Biochemist: How does a binder grip a surface where acidic and polar side chains are interspersed with greasy patches? That is the problem posed by this porin from Gallaecimonas.

Target sequence: MKKAFVSLAILAAFSAPSFAADSFQHEVTAGYSDHTKQDNADNWGLGYRYYLESQSNAQHAYDLIPFLNHASWVQGAYLNTDFADSYSLGGRFVTQSDWVLEANYSRIDPDYGSSDDVWSVGLGKYLAQGTLLRVSYENSDFADTFGLALDHLIPVDGSEGLLLKAGIENVDYDQGDDVWVYSLGGDYFFTRAWSVGAETSWDDESEDFGWGLNTSYWFNNQANVKITYSDAEDVKGYEWGIQGTLRF

Starting minibinder, 69 residues: MKYAFFLFLLILSIFSENPLTNKIKAKFGMERMLEILKKRIEDGDGDGSDEDKINYKFILYLYNKKFPR

Structure prediction before any mutation:
């Protein structure tokens, strides 16, 4: 009975906002993921984002609105797997000169073992409305990570564009050699409501690579579902995920 | 020695910009941790602590669970 009421409440939440705000300032996300060759290895999470300024729904693909508006925000999240909980708090602040400051703090509580704290800071610059370059530093008890990332929107006639994403990270494990990790991806926006994307990642120490696909669909300017798939060379099975987002 | 960071990397896929890189980072991290813990257990440098043995078994179980071959 409670599961049926929760299912109906979720459907009602996605159905009710068809009279749509011209803007949004809040964003709630819930997600679930699992792996086909692992028993009892599912993950779920809840997230909330607050935009410091209201975001207009008048233009752009819905997923691109915060990025193209250079939005500032704060967010919190709770994540769960069979073996641990995690709580996160972070934010992004974009100045009037298009400098980007980011910070995040996470605490991970394993079911068995000591908790760990992870914090990160980032500095970026919008080089154009749809081009963002960032550097970052992440610290944990086990590793330090330095990152460089580029997000670049390419206009494509008849669509809402192609978002290219590229990254390089150096992971300096406290015990062991550094690893260089690379990523490349792209999301193609067929319409304001619908995109598909692909990504790949690899490192400088193995001959393996990972890859993923996603599709994202907005039923209106408030409600979204995203489906993900990922796999890796020499790993049996694949991971899949589903998440829903509500803006208001 | 804490392994919670690897769990964090593995469960962020639904909110992460870079879920594939997080999996790579977790994989190498677990491999390094297993190697270090095995050496500590064999050499006795970690005082032969029950914590090292418990951590080794758990990380090994998680590694084989998340990266099955």
């Amino acid at each position: 009975m409670k599961k049926a009421f929760v299912s109906l409440a979720i459907l009602a939440a996605f159905s009710a906002p068809s009279f749509a705000a011209d803007s949004f300032q809040h964003e709630v996300t819930a997600g679930y993921s699992d792996h086909t060759k692992q028993d009892n290895a599912d993950n779920w999470g809840l997230g909330y984002r607050y935009y410091l300024e209201s975001q207009s729904n008048a233009q752009h693909a819905y997923d691109l609105i915060p990025f193209l508006n250079h939005a500032s925000w704060v967010q919190g999240a709770y994540l769960n797997t069979d073996f641990a909980d995690s709580y996160s708090l972070g934010g992004r602040f974009v100045t009037q000169s298009d400098w980007v400051l980011e910070a995040n703090y996470s605490r991970i509580d394993p079911d068995y073992g000591s908790s760990d704290d992870v914090w990160s800071v980032g500095l970026g610059k919008y080089l154009a409305q749809g081009t963002l370059l960032r550097v970052s530093y992440e610290n944990s008890d086990f590793a330090d990570t330095f990152g460089l990332a580029l997000d670049h929107l390419i206009p494509v006639d008849g669509s809402e564009g192609l978002l290219l994403k590229a990254g390089i990270e150096n992971v300096d494990y406290d015990q062991g050699d550094d690893v260089w990790v690379y990523s490349l991806g792209g999301d193609y926006f067929f319409t304001r409501a619908w995109s598909v994307g692909a990504e790949t990642s690899w490192d400088d120490e193995s001959e393996d690579f990972g890859w993923g696909l996603n599709t994202s669909y907005w039923f209106n300017n408030q409600a979204n579902v995203k489906i993900t798939y990922s796999d890796a060379e020499d790993v049996k099975g694949y991971e899949w995920g589903i998440q829903g987002t509500l803006r208001f | 020695m804490k392994y919670a960071f690897f769990l964090f990397l593995l469960i962020l896929s639904i909110f992460s910009e870079n879920p594939l890189t997080n999996k790579i980072k977790a994989k190498f991290g677990m491999e390094r941790m297993l190697e270090i813990l095995k050496k500590r257990i064999e050499d006795g440098d970690g005082d032969g602590s029950d914590e090292d043995k418990i951590n080794y078994k758990f990380i090994l179980y998680l590694y084989n669970k998340k990266f099955p071959r």

Structural biologist: Each side chain has to suit its own patch. All structures and binding changes here are computed, not measured. Mutated residues are the binder's, and the partners they touch are the target's.

Biochemist: Thr21 rests on target Val181, and Phe58 on target Phe83. What is the expected effect of Thr21→Ser/Phe58→Leu?

Structural biologist: It should diminish binding. Ser21 hydrogen-bonds to Glu169, but both original contacts disappear. The new bond probably cannot repay the lost nonpolar packing.

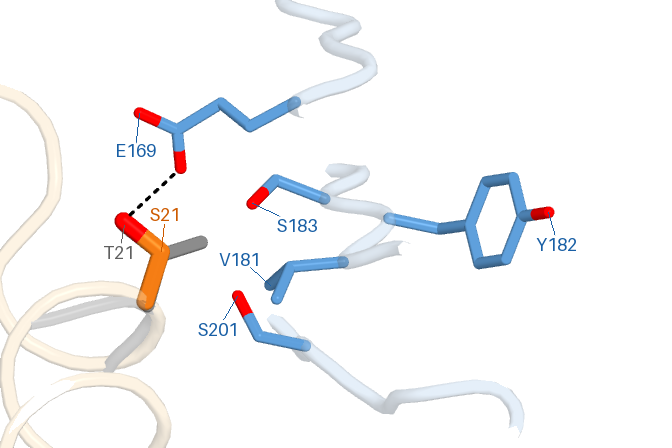
Thr21→Ser, with the old side chain gray, the new one orange, and target residues including Glu169 and Val181 blue. In every panel, a dashed line is a polar contact in that particular model; the description keeps to bonds found in a majority of the models.

Biochemist: In helix 1, Phe6 touches Phe142, while Phe8 covers Ser106, Ile108 and Val118. Does Phe6→Gly/Phe8→Asn outperform the parent sequence, our best so far?

Structural biologist: No, it is predicted to underperform, with no reliable placement. Removing both rings plausibly strips away too much hydrophobic surface.

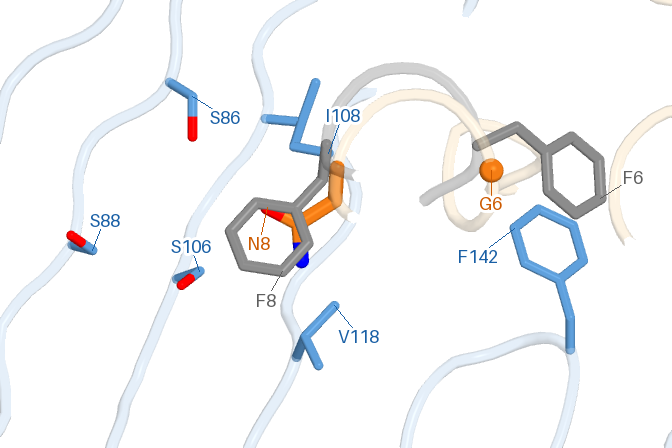
Phe6→Gly/Phe8→Asn near target Ile108, Val118 and Phe142.

Biochemist: Ile11 and Leu12 touch Leu79, Lys23 pairs with Glu239, and Ile24 lies against Val181 and Trp202. Does Ile11→Val/Leu12→Phe/Lys23→Ser/Ile24→Val strengthen or weaken binding?

Structural biologist: It is predicted to weaken it greatly. The pose is uncertain, though losing a salt bridge while reshaping several hydrophobic contacts could be responsible.

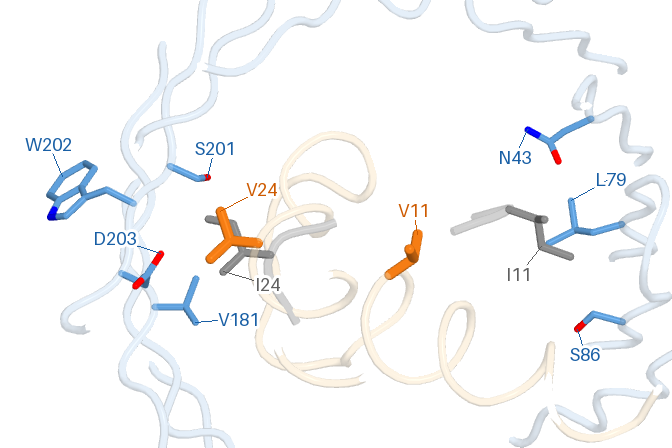
Ile11→Val/Ile24→Val laid onto the parent pose, near target Leu79, Val181 and Trp202.

Biochemist: Ile11 contacts Leu79 and Thr81, and Glu17, in a loop, pairs with Arg134. Could Ile11→Asn/Glu17→Asp weaken the interaction?

Structural biologist: Unlikely; predicted binding stays similar, and the parent sequence stands. Asn11 keeps Thr81 and bonds through its backbone to Asn43, while the shorter Asp17 loses the salt bridge. These changes may offset each other.

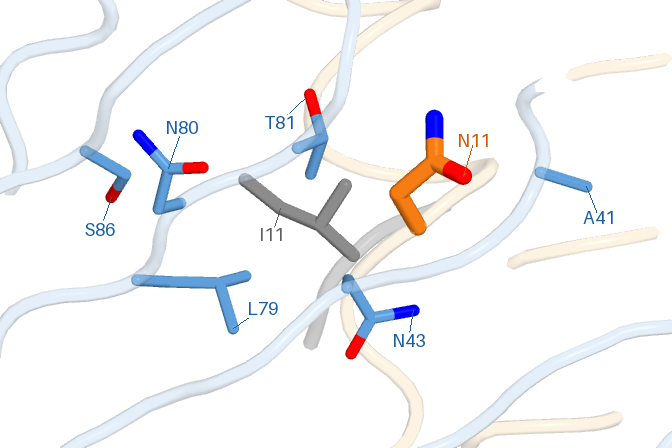
Ile11→Asn near target Asn43, Leu79 and Thr81.

Biochemist: Phe5 sits on Val118 and Ser140, and Leu7 on Phe83, Ala84 and Pro110. Does Phe5→Leu/Leu7→Gln make the binder less sticky?

Structural biologist: Yes, in the model, which cannot place it confidently. The lost ring or a polar amide on a greasy patch could be the cause.

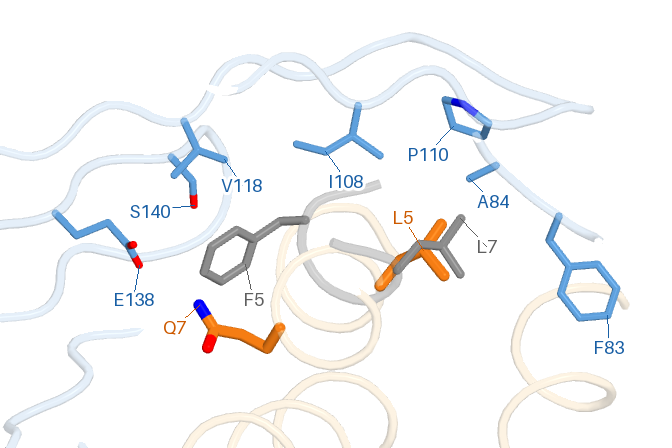
Phe5→Leu/Leu7→Gln laid onto the parent pose, near target Phe83, Pro110 and Val118.

Biochemist: What should Phe5→His/Ile36→Arg do, changing that ring on Val118 and a helix 2 contact with Gln175?

Structural biologist: Essentially no effect is expected, so neither is kept. His5 retains the packing and hydrogen-bonds to Glu138 and Ser140, while Arg36 still meets Gln175. Binder Lys25 loses its salt bridge to Glu138, perhaps cancelling the gain.

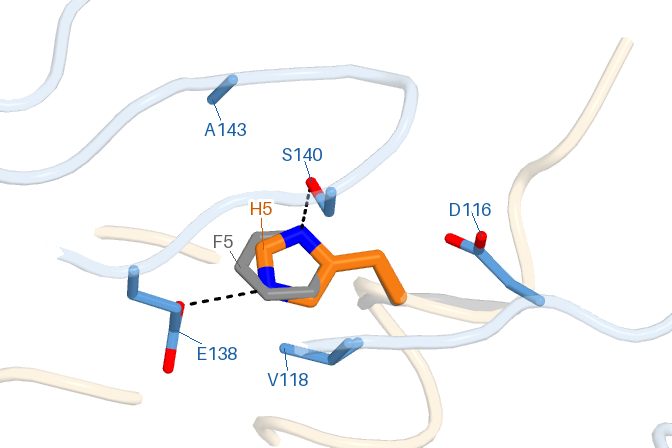
Phe5→His near target Val118, Glu138 and Ser140.

Biochemist: Arg32 leans on Tyr173 and bonds to the Asp177 backbone; Arg40 has no steady partner. Does Arg32→Gly/Arg40→Gln beat the parent sequence?

Structural biologist: No, predicted binding is far worse, and the geometry is unresolved. Glycine removes the contacting side chain and may also loosen helix 2.

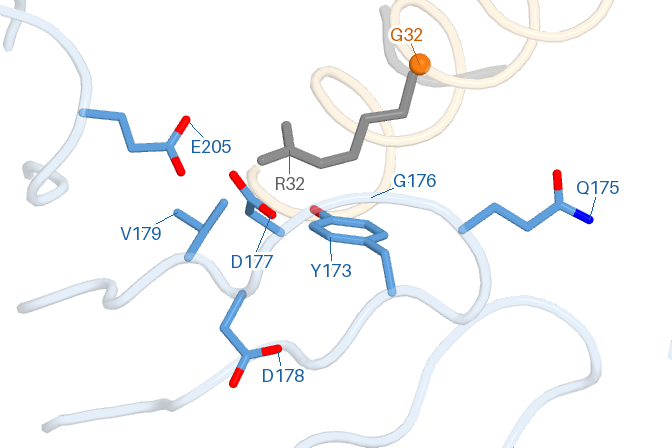
Arg32→Gly laid onto the parent pose, near target Tyr173 and Asp177.

Biochemist: Leu20 lies across the strands around Glu199 and Trp211, and Phe28 meets Tyr173, Val179, Asp203 and Glu205. Is binding stronger or weaker with Leu20→Asp/Phe28→Gln?

Structural biologist: It is predicted to be weaker, without a trustworthy pose. A carboxylate beside Glu199 would likely be repelled, and glutamine lacks the ring's flat packing face.

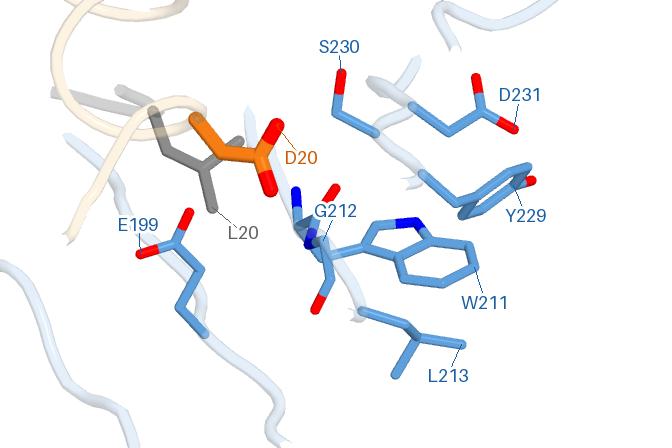
Leu20→Asp near target Glu199 and Trp211.

Biochemist: Ile11 touches Leu79 and Thr81, while Tyr61 in helix 3 touches Phe83. Could Ile11→Val/Tyr61→Ile weaken binding?

Structural biologist: Yes, that is the prediction. Val11 only grazes Leu79, and Ile61 hardly reaches Phe83. Since asparagine seems tolerated at 11, the lost tyrosine may matter more, but nothing isolates it.

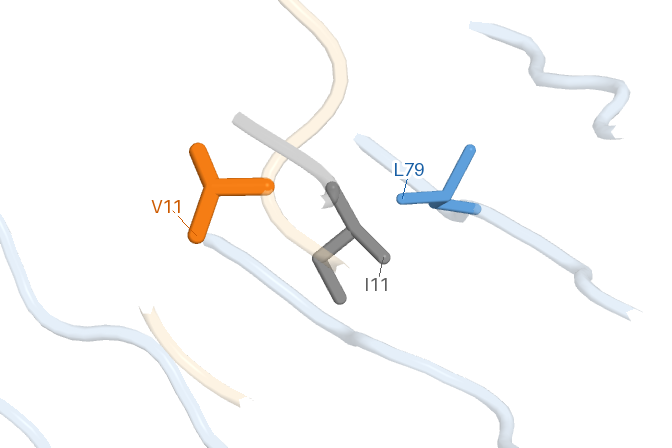
Ile11→Val beside target Leu79, with the old binder laid onto the new pose.

Biochemist: Tyr3 bonds to the Tyr112 backbone, Phe28 meets Tyr173, Gly29 skims Phe142 and Tyr173, and Phe58 touches Phe83. Is Tyr3→Met/Phe28→Tyr/Gly29→Val/Phe58→Ile less sticky?

Structural biologist: Yes, it is modelled as much less sticky, with no dependable arrangement. Valine might crowd the space glycine leaves, though any of the four could contribute.

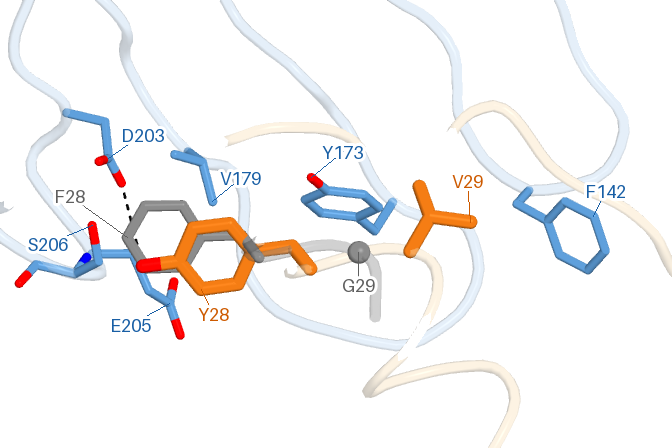
Phe28→Tyr/Gly29→Val near target Phe142, Tyr173 and Asp203.

Biochemist: Thr21 contacts Val181, and Leu62 contacts Phe83. What is expected from Thr21→Val/Leu62→Arg?

Structural biologist: Sharply diminished binding is expected, and the new contacts are uncertain. Valine preserves threonine's shape, so I suspect the long, charged arginine beside Phe83.

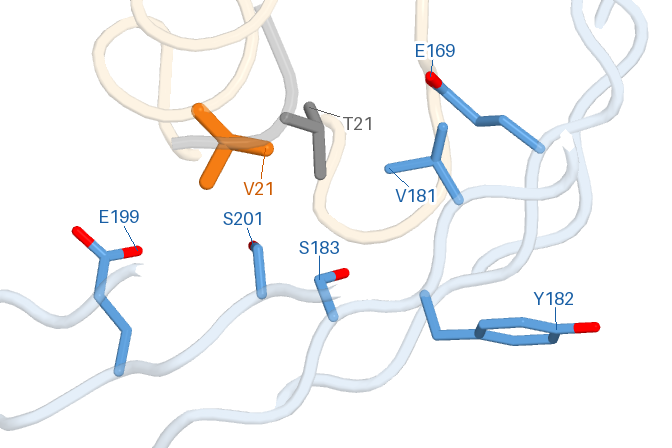
Thr21→Val laid onto the parent pose, near target Glu169 and Val181.

Biochemist: With Phe8 on Ser106, Ile108 and Val118, and Leu62 on Phe83, does Phe8→Tyr/Leu62→Val outperform the parent sequence?

Structural biologist: Yes, it is predicted to, and it becomes the parent sequence. Tyr8 keeps the packing and hydrogen-bonds to Ser106, while Val62 still reaches Phe83. Adding a bond without sacrificing the ring may help, though the mutations share the credit.

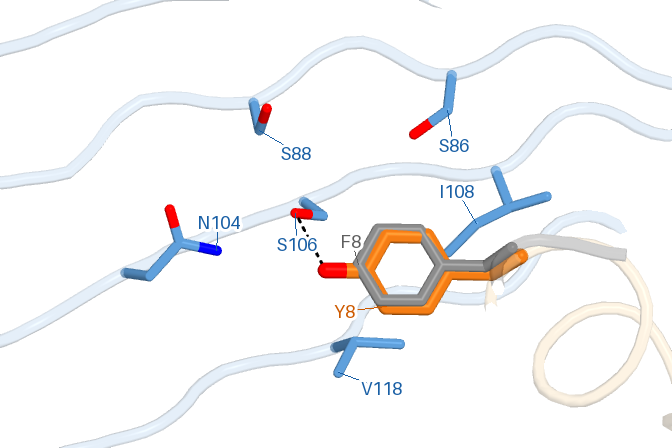
Phe8→Tyr near target Ser106, Ile108 and Val118.

Biochemist: Phe5 now covers Val118, Ser140 and Ala143, and Thr21 still meets Val181. Does Phe5→Tyr/Thr21→Val strengthen or weaken binding?

Structural biologist: It is predicted to strengthen it, and both carry forward. Tyr5 adds a hydrogen bond to Glu138, Val21 stays on Val181, and binder Lys25 regains a Glu138 salt bridge missing from the parent. Added polar bonding over preserved packing probably helps. This also points to Arg62 as the earlier liability.

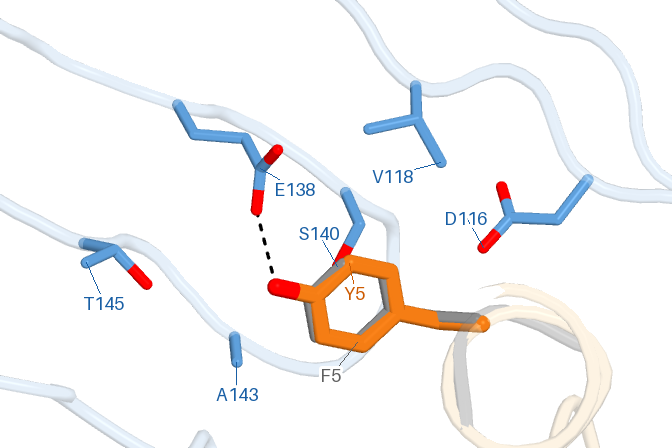
Phe5→Tyr near target Val118, Glu138 and Ser140.

Biochemist: Tyr5 holds Val118 and Glu138, while Arg32 touches Tyr173 and bonds to the Gln175 and Asp177 backbones. Could Tyr5→Gln/Arg32→Tyr weaken the interaction?

Structural biologist: Yes, a large loss is predicted. Gln5 touches only Ser140 and Phe142. Tyr32 bonds to the Gln175 and Gly176 backbones but leaves Tyr173. Losing the ring at 5 is a plausible cause.

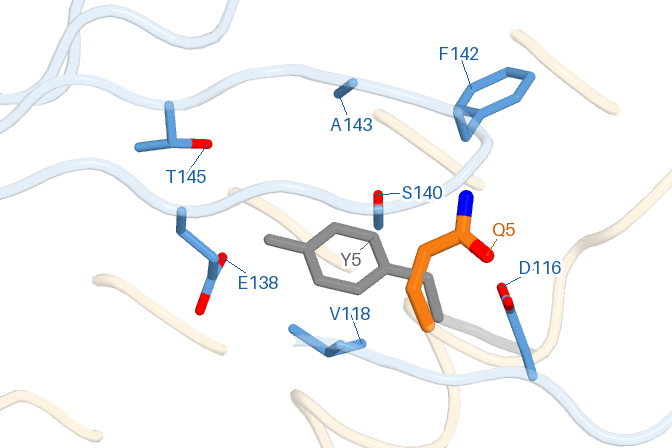
Tyr5→Gln near target Glu138, Ser140 and Phe142.

Biochemist: Lys2 pairs with Asp141, Leu20 spans Glu199 to Ser201, Arg32 grips the Gln175 loop, and Pro68 rests on Val235 and Lys236. Is Lys2→Glu/Leu20→Phe/Arg32→Lys/Pro68→Gly less sticky?

Structural biologist: Yes, far less, by prediction. Glu2 puts like charge beside Asp141, Phe20 shifts toward Gly212 and Ser230, Lys32 has no stable partner, and Gly68 makes only glancing contact. Repulsion and lost packing probably add up.

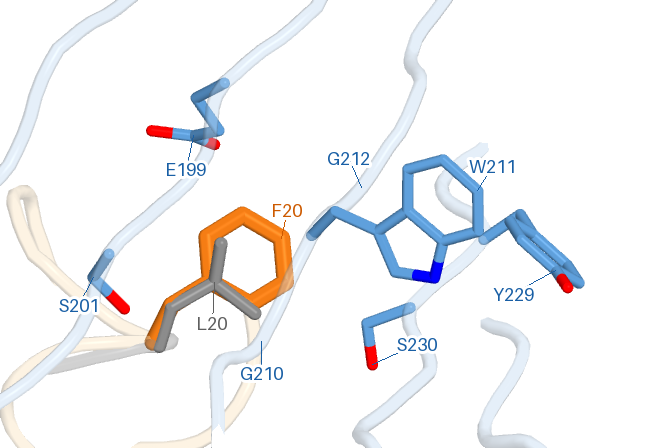
Leu20→Phe near target Glu199, Trp211 and Ser230.

Biochemist: Phe28 lies against Asp203 and Glu205, Ile54 touches Tyr112, Asn55 brushes it, and Lys66 contacts Ala41 and Phe83. What should Phe28→His/Ile54→Lys/Asn55→Leu/Lys66→Tyr do?

Structural biologist: It is expected to enhance binding, and all four are kept. His28 preserves the packing and hydrogen-bonds to Asp203. Leu55 takes over Tyr112 as Lys54 withdraws, and Tyr66 lies against His35, Ala41 and Phe83. A small polar ring plausibly suits the acidic patch, but individual contributions are unknown.

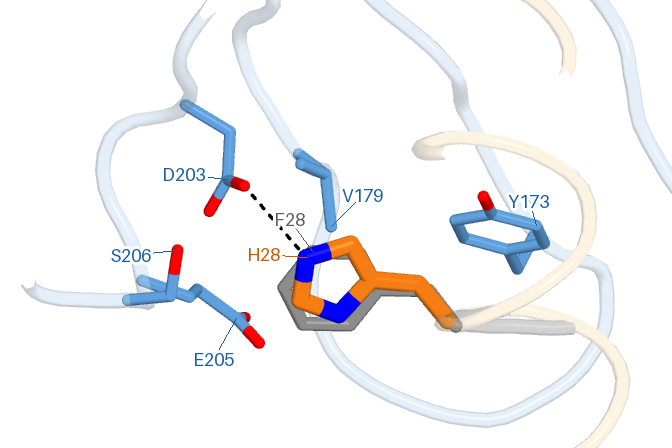
Phe28→His near target Tyr173, Asp203 and Glu205.

Biochemist: Lys23 now bonds to His35 and Glu239, and Arg32 to Glu205 and the Gln175 loop. Does Lys23→Arg/Arg32→Leu outperform the parent sequence?

Structural biologist: No, they are predicted to perform alike, so the parent stays. Arg23 keeps only His35, while Leu32 nestles against Phe142, Tyr173, Gln175 and Gly176. Packing may compensate for the lost polar bonds.

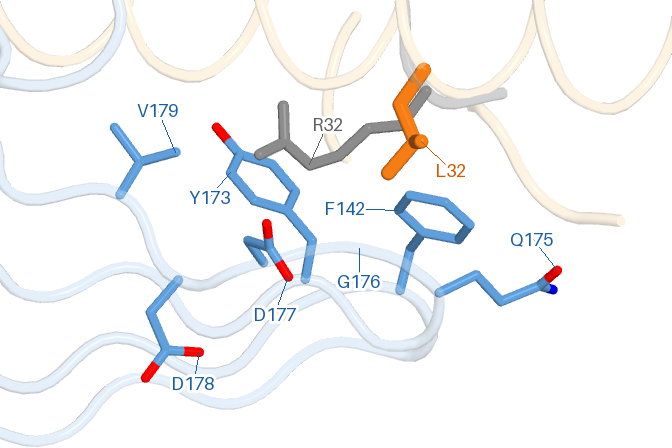
Arg32→Leu near target Phe142, Tyr173 and Gln175.

Biochemist: Which design is best overall?

Structural biologist: The one carrying Phe5→Tyr/Phe8→Tyr/Thr21→Val/Phe28→His/Ile54→Lys/Asn55→Leu/Leu62→Val/Lys66→Tyr. Its predicted binding is far better than the start's, with a confidently modelled interface.

Final sequence: MKYAYFLYLLILSIFSENPLVNKIKAKHGMERMLEILKKRIEDGDGDGSDEDKKLYKFILYVYNKYFPR

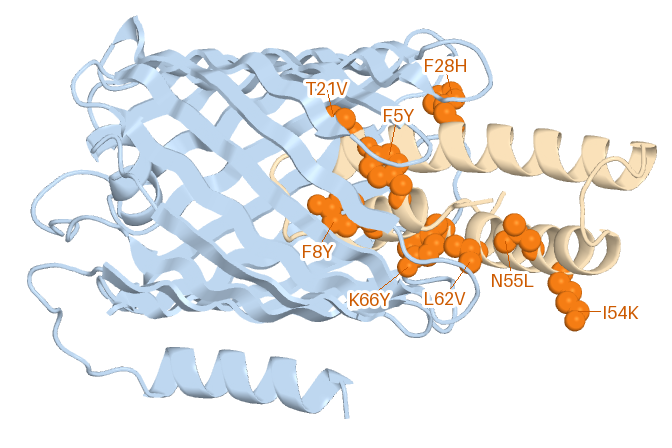
The final complex, with the target pale blue, the binder pale orange, and side chains that differ from the start as orange spheres.

Biochemist: So what does this target want from a binder?

Structural biologist: The predictions favor rings that pack while hydrogen-bonding: binder Tyr5 to target Glu138, Tyr8 to Ser106, and His28 to Asp203. They favor aliphatic side chains at binder positions 20, 21 and 24 against the strands, and hydrophobic or aromatic ones at 55, 58, 62 and 66 around target Phe83 and Tyr112. Binder position 32 appears to accept arginine or leucine.

They disfavor stripping rings from helix 1, putting acids beside target Asp141 or Glu199, and placing arginine at binder position 62 or glycine at 32. Because every variant combines mutations, each of these preferences remains an inference.